# Nanobody changes against a barstar domain

The target was a barstar (barnase inhibitor) domain-containing protein from Streptosporangiaceae.

Target sequence: MRGWPVLSRGMFERGPLTAYEEMLRAVTPHRVDGTAVTTSAEAMTAIAEALSFPERFGHNLDALYDCLTDLSWLPPGEHVLVWSEPSVLSGADRPAYDAIRTVLSDAVSDGTPQEAFLSVLLLTD

Starting nanobody, numbered sequentially along the chain: QVQLQESGGGLVQAGGSLRLSCAASGSSISRYALGWYRQAPGKEREFVAGILRFGSTKYADSVKGRFTISRDNAKNTVYLQMNSLKPEDTAVYYCAVSLNRRVAFTIDREEAYNYWGQGTQVTVSS

Folding the sequences together gives this model.
């Protein structure tokens, strides 16, 4: 059984769902269904809904980063954003995908494990 | 520790344009918010424009549509393009950088900025 490591910060992973099924049962998953996500705005809305962002979320990359590194409205501990079918966005609008991926990666790196913190899993299947 | 050096100020007639530059040294600015402030004689220093880490911008109402802030992270530089200049734009212009985290709602607050340039004079004649 592959264990999710005890973290000093969140993890950013890519892989098939089958590699992560056991781990996902042990953490708090927050799912983005990427099948209908073809724009930056749709991606930000889906992420905001998945992580229950406050109403004040401004739907821009800087506001996204601020919320992803805050997460104070969620219980302490690891929160895993699980994005299925991310290739839909990367196929429809590669620059939007790259920009959002950069914000996600930076937010994972900048998280504070003593509070609620972000990990990201991009599903390849 | 960041050092900021403004350039591009000068004398210009009303309706003209200037482009201010602010070169940073000591550290990369790519992860930080940047701003421009100005101070006219006898007035408080006031916010002009700001740009956040991922590109969001804010402008004072008095300059919206005339001024554009931009950044070039590869050159470690922030710019202020000033068009349709008015005599009321006459001031010393300061560049500033914020090292603070999560500044999306505080970009226009002077307290958010940690390091400031020396200023460059812009004078707009009638």

Nothing was measured at the bench; all structures and effects on binding were computed.

## R101->N

In the nanobody's CDR3, R101 lay against target D110 and hydrogen-bonded to its backbone. In silico, R101->N left affinity for the target about the same, and the starting design was retained.

The asparagine only grazed target Y65. Meanwhile, binder R102 gained a salt bridge to target D70 and binder F105 settled against target R56, which may have offset the loss.

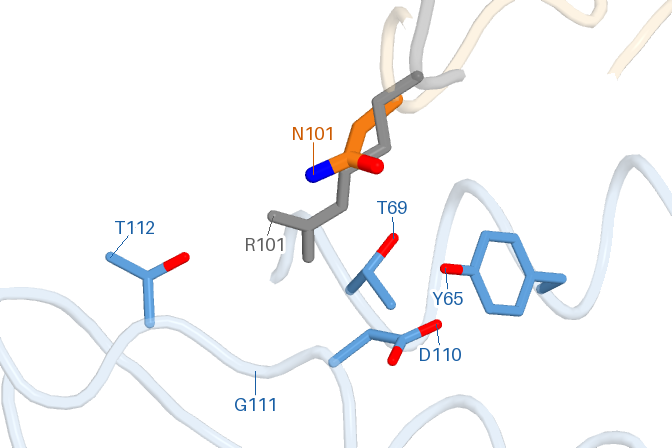
R101->N near target Y65, T69 and D110, with the old side chain in gray, the new one in orange and target residues in blue. Only one of the repeated predictions is pictured each time, with dashes for its possible hydrogen bonds; the discussion ignores those that don't recur across predictions.

## G55->L

G55, in CDR2, made a backbone hydrogen bond to target D62. When G55->L was modeled, the stability of the complex was essentially unaffected, so glycine stayed.

Leucine kept the backbone bond and added no contact. Its extra bulk apparently found nothing on the target to rest against.

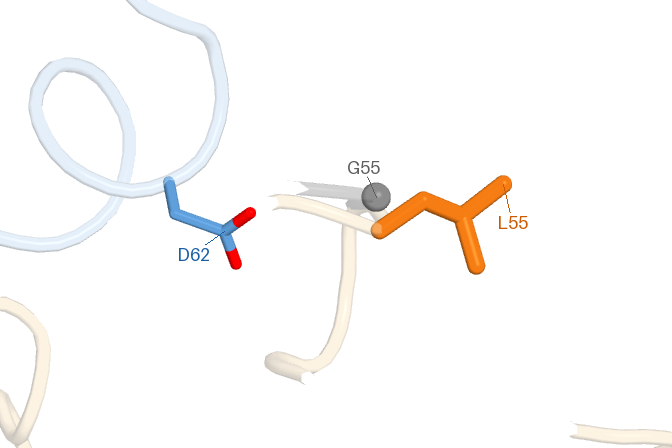
G55->L beside target D62.

## R53->V

R53 in CDR2 formed salt bridges with target D106 and D110, packed against Y65 and D106, hydrogen-bonded to Y65, and made a backbone bond to D62. Of the starting design and the R53->V mutant, the better predicted binder was the starting design.

Valine retained only the backbone bond. Binder R101 picked up Y65 packing and a D110 salt bridge, and binder R102 leaned on target T69, but these seemingly could not replace a long cation spanning the target's aspartates.

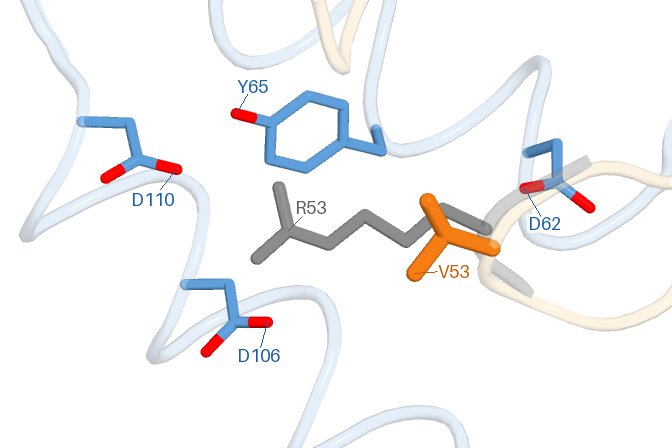
R53->V with target D62, Y65, D106 and D110.

## S56->D

S56 in CDR2 hydrogen-bonded to target N60 and D62, and also held D62 through packing and a backbone bond. The calculation gave S56->D lower affinity for the target, and the change was dropped.

Aspartate touched both residues and kept the backbone bond, but the side-chain hydrogen bonds disappeared. Replacing a hydroxyl donor with a carboxylate beside D62 probably added repulsion as well.

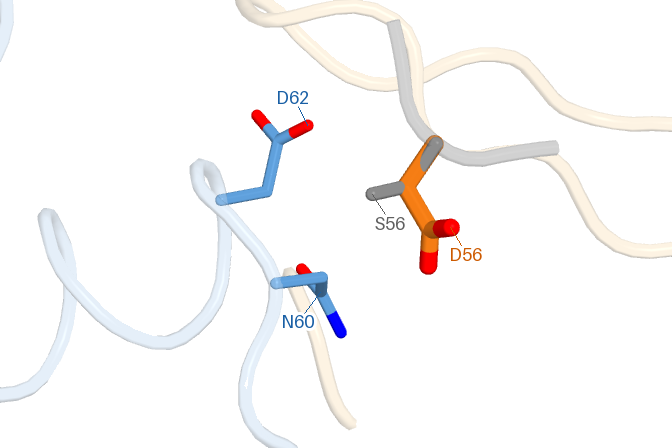
S56->D with target N60 and D62.

## L52->G

L52, also in CDR2, rested against target D62. When L52->G was modeled, the complex was stabilized, and this mutant became the best design so far.

Glycine hardly reached D62. Binder S56 traded its hydrogen bond to target N60 for packing, binder R101 came against target Y65, and binder R102 gained a hydrogen bond to target T69. Removing a greasy side chain from beside a carboxylate may have let both loops seat more comfortably.

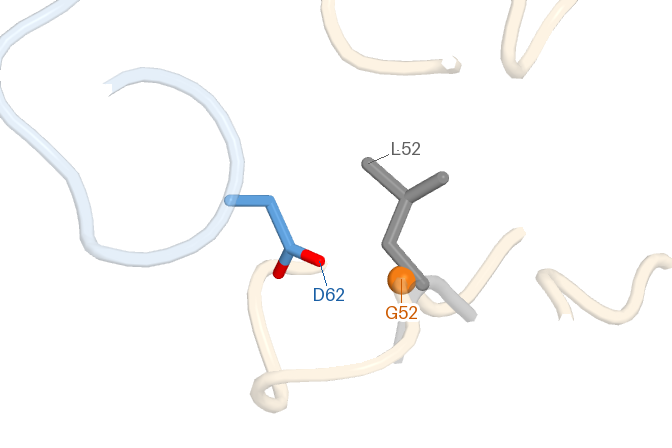
L52->G beside target D62.

## R101->N with G52 in place

In the G52 design, binder R101 lay on target Y65 and bonded to the backbone of D110. Between the best design so far and its R101->N mutant, neither was predicted to bind clearly better, so arginine remained.

Asparagine merely brushed target Y65 and D66. This time no compensating contacts appeared, suggesting that the arginine's own contacts contributed little.

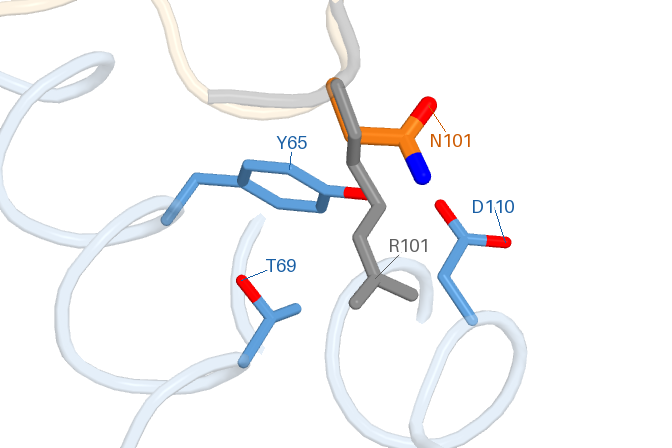
R101->N with target Y65, T69 and D110.

## R53->I

Binder R53 still bridged target D106 and D110, engaged Y65 and made its backbone bond to D62. In silico, R53->I lowered affinity, and it was not carried forward.

Like valine, isoleucine kept only the backbone bond. Binder R101 gave up its bond to the D110 backbone and took over the salt bridges, without rescuing the mutant. Both aliphatic replacements likely lacked the reach, charge and hydrogen-bond donors that suited this site.

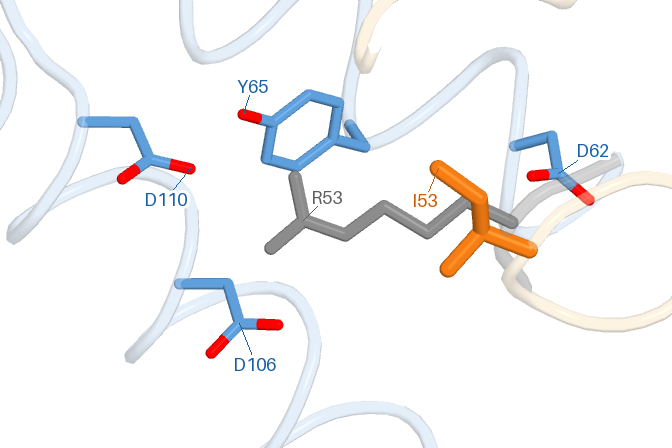
R53->I with target D62, Y65, D106 and D110.

## V103->T

The nanobody's V103, in CDR3, made a backbone hydrogen bond to target D66. Modeling V103->T gave a more stable complex, and T103 joined G52 in the best design so far.

Threonine made the same bond, so the contacts did not explain the gain. A polar side chain of similar shape may simply have been better suited to the acidic surroundings.

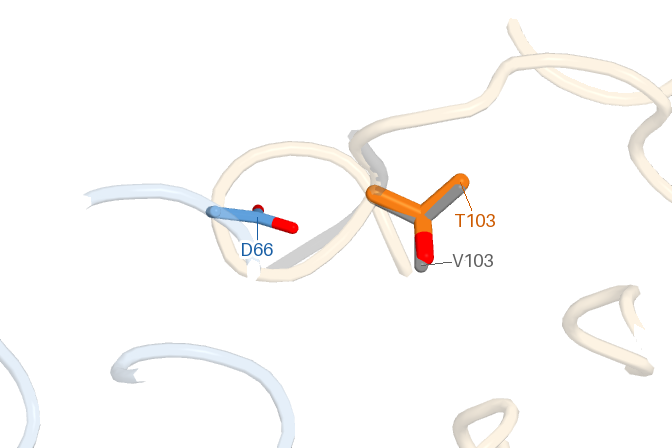
Binder V103->T beside target D66.

## F105->R

F105 in CDR3 leaned against target R56. Of the best design so far and the F105->R mutant, the better predicted binder was the mutant, and R105 was carried forward.

Arginine also lay against R56, bringing like charges close together, which hardly accounted for an improvement. Possibly a polar residue was preferable to a phenyl ring here, or the site's overall acidity outweighed the local repulsion.

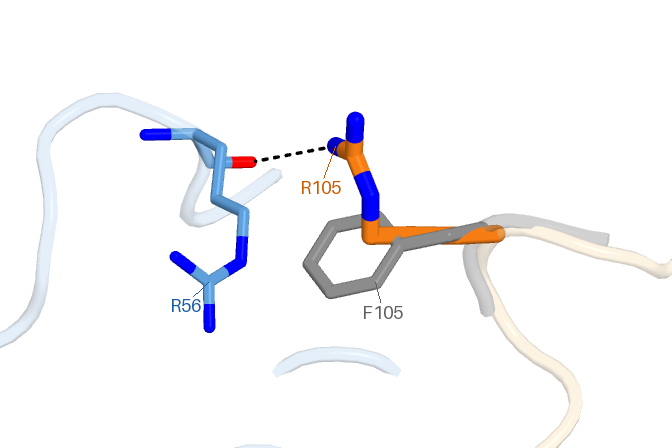
F105->R beside target R56.

## R102->L

R102 in CDR3 lay across target D66 and D70 and hydrogen-bonded to both the backbone and side chain of T69. Computed affinity fell sharply with R102->L, and arginine was kept.

Leucine made only glancing contact with D66. It could not donate side-chain hydrogen bonds to T69 or complement the nearby carboxylates, and losing these together with the packing probably explained the size of the drop.

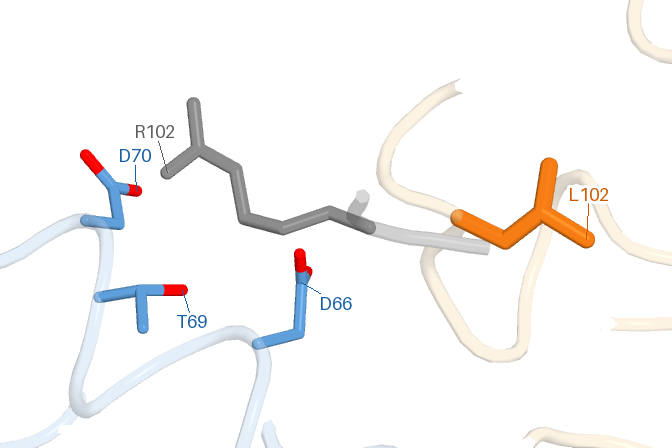
R102->L with target D66, T69 and D70.

## A104->V

A104 in CDR3 nestled against target D62 and A63, with a backbone bond to D66. When A104->V was modeled, the complex was destabilized, so alanine stayed.

Valine preserved those contacts and added packing against D66, but binder R105 no longer rested on target R56. The branched side chain was probably too large for the space and nudged the loop out of position.

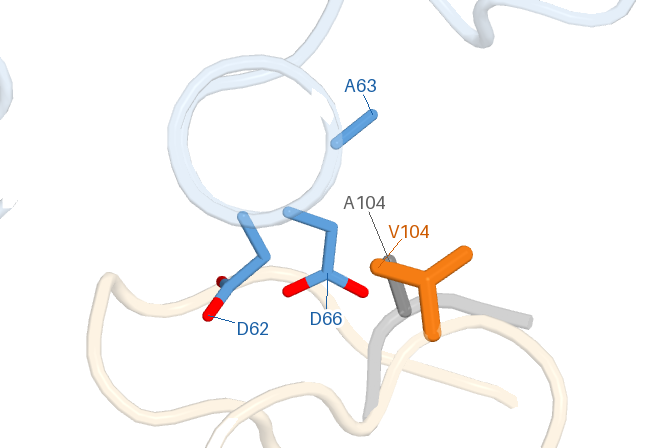
A104->V with target D62, A63 and D66.

## G52->H

Binder G52 had only marginal contact with target D62. Set against the G52->H mutant, the best design so far was predicted to be the better binder by a wide margin.

Histidine restored packing against D62, while binder A104 lost its hold on target D62 and A63. Bulk at this CDR2 position seemed to interfere with the seating of CDR3, consistent with glycine having also outperformed leucine.

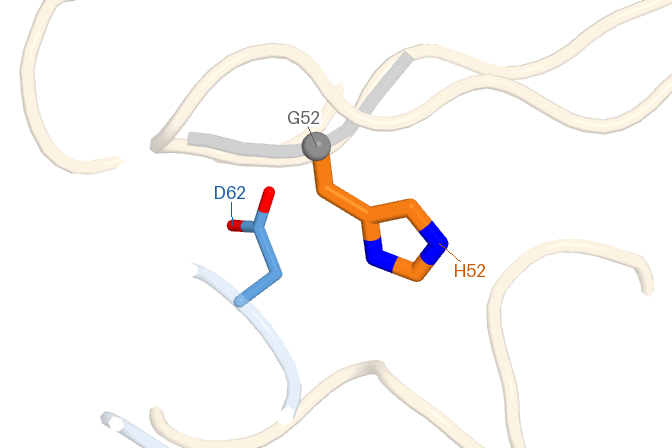
G52->H beside target D62.

## R31->L

R31, in CDR1, formed a salt bridge with target D110. In silico, R31->L weakened binding, and the change was discarded.

Leucine made no persistent contact with the target. The simplest reading was that the ion pair mattered, even though binder R53 also paired with D110.

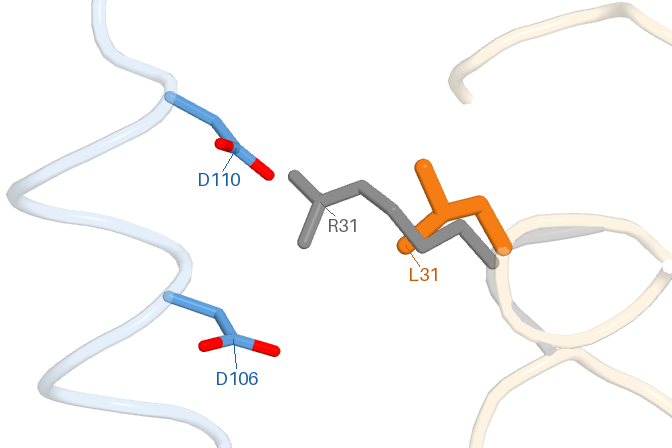
R31->L with target D106 and D110.

## R101->D

Binder R101 still contacted target Y65 and the D110 backbone. When R101->D was modeled, the complex was strongly destabilized, and the mutant was set aside.

Aspartate skimmed target Y65 and D66 much as the tolerated asparagine had, so contacts alone did not separate them. Charge was the likely cause, since the new carboxylate sat near target D66 and D110.

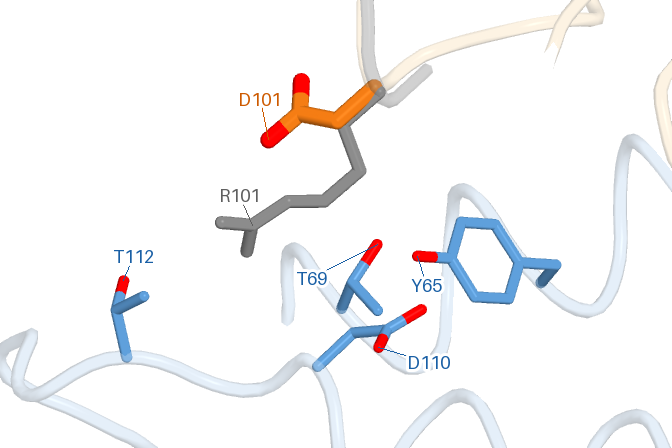
R101->D with target Y65, T69, D110 and T112.

## R101->T

Threonine was next substituted for the same arginine, which lay on target Y65 and bonded to the D110 backbone. Neither the best design so far nor the R101->T mutant was clearly the better predicted binder, and R101 stayed.

Threonine kept the Y65 packing without the hydrogen bond. Together with asparagine and aspartate, it suggested that avoiding a negative charge here mattered more than supplying a positive one.

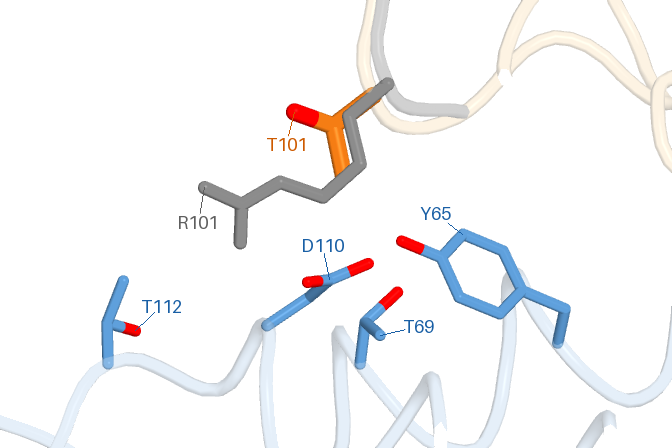
R101->T with target Y65, T69, D110 and T112.

## F54->Y

F54 in CDR2 sat among target L61, D62, Y65, V103 and D106, with a backbone bond to D62. In silico, F54->Y made little difference to affinity, and phenylalanine was retained.

Tyrosine preserved these contacts and added a hydrogen bond to D106, while binder R53 lost its packing against target Y65. The gain and loss may have canceled, or the new bond may only have repaid the cost of desolvating the hydroxyl.

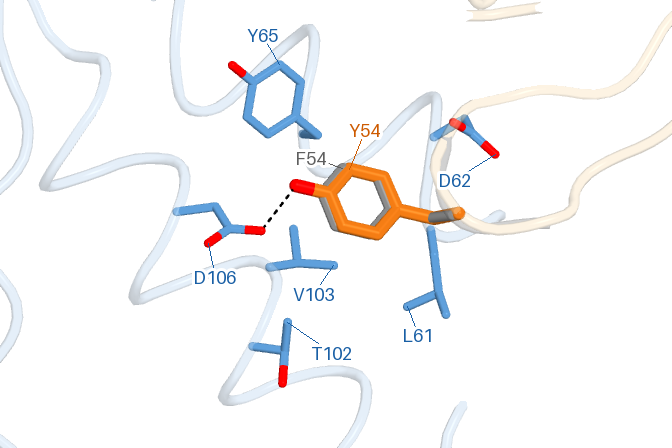
F54->Y among target L61, D62, Y65, V103 and D106.

## R105->N

Binder R105 lay against target R56 despite their like charges. When R105->N was modeled, the complex was about as stable as before, so R105 remained.

Asparagine left R56 and scarcely touched target D66. The earlier gain at this position therefore probably owed more to replacing phenylalanine with a polar residue than to adding positive charge.

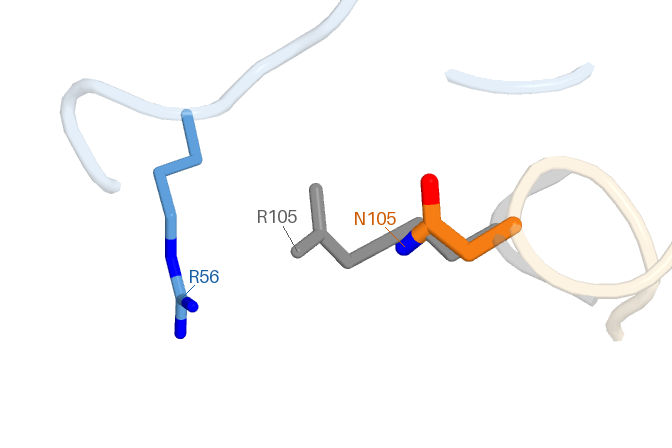
R105->N with target R56.

## L52->G/V103->T/F105->R

The best design overall carried L52->G/V103->T/F105->R. It was predicted to bind far better than the starting nanobody, and its interface was modeled with confidence.

Final sequence: QVQLQESGGGLVQAGGSLRLSCAASGSSISRYALGWYRQAPGKEREFVAGIGRFGSTKYADSVKGRFTISRDNAKNTVYLQMNSLKPEDTAVYYCAVSLNRRTARTIDREEAYNYWGQGTQVTVSS

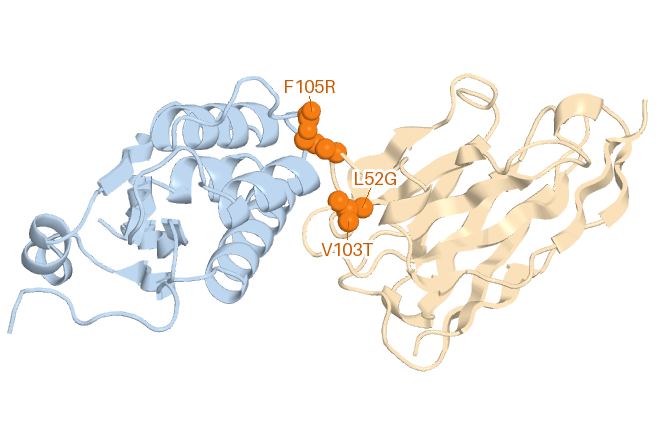
The whole final complex, with the target in pale blue, the binder in pale orange and the side chains changed by L52->G/V103->T/F105->R as orange spheres.

Against this acidic, largely helical site, the predictions favored arginines at particular binder positions: R53 reaching target Y65, D106 and D110, R102 lying across D66, T69 and D70, and R31 pairing with D110. An aromatic ring at binder position 54, either phenylalanine or tyrosine, covered the patch around target L61, Y65 and V103. Backbone hydrogen bonds tied binder residues 53 to 56 to target D62, helped by the S56 hydroxyl, and binder residues 103 and 104 to target D66.

Around those anchors, the predictions favored small residues near target D62, namely glycine at binder position 52 and alanine at 104, along with threonine at 103 and a polar side chain at 105. Position 55 tolerated leucine, and 101 accepted neutral polar residues. The changes to avoid were added bulk at 52 or 104, aliphatic replacements for the arginines at 31, 53 and 102, and a negative charge at 56 or, especially, 101.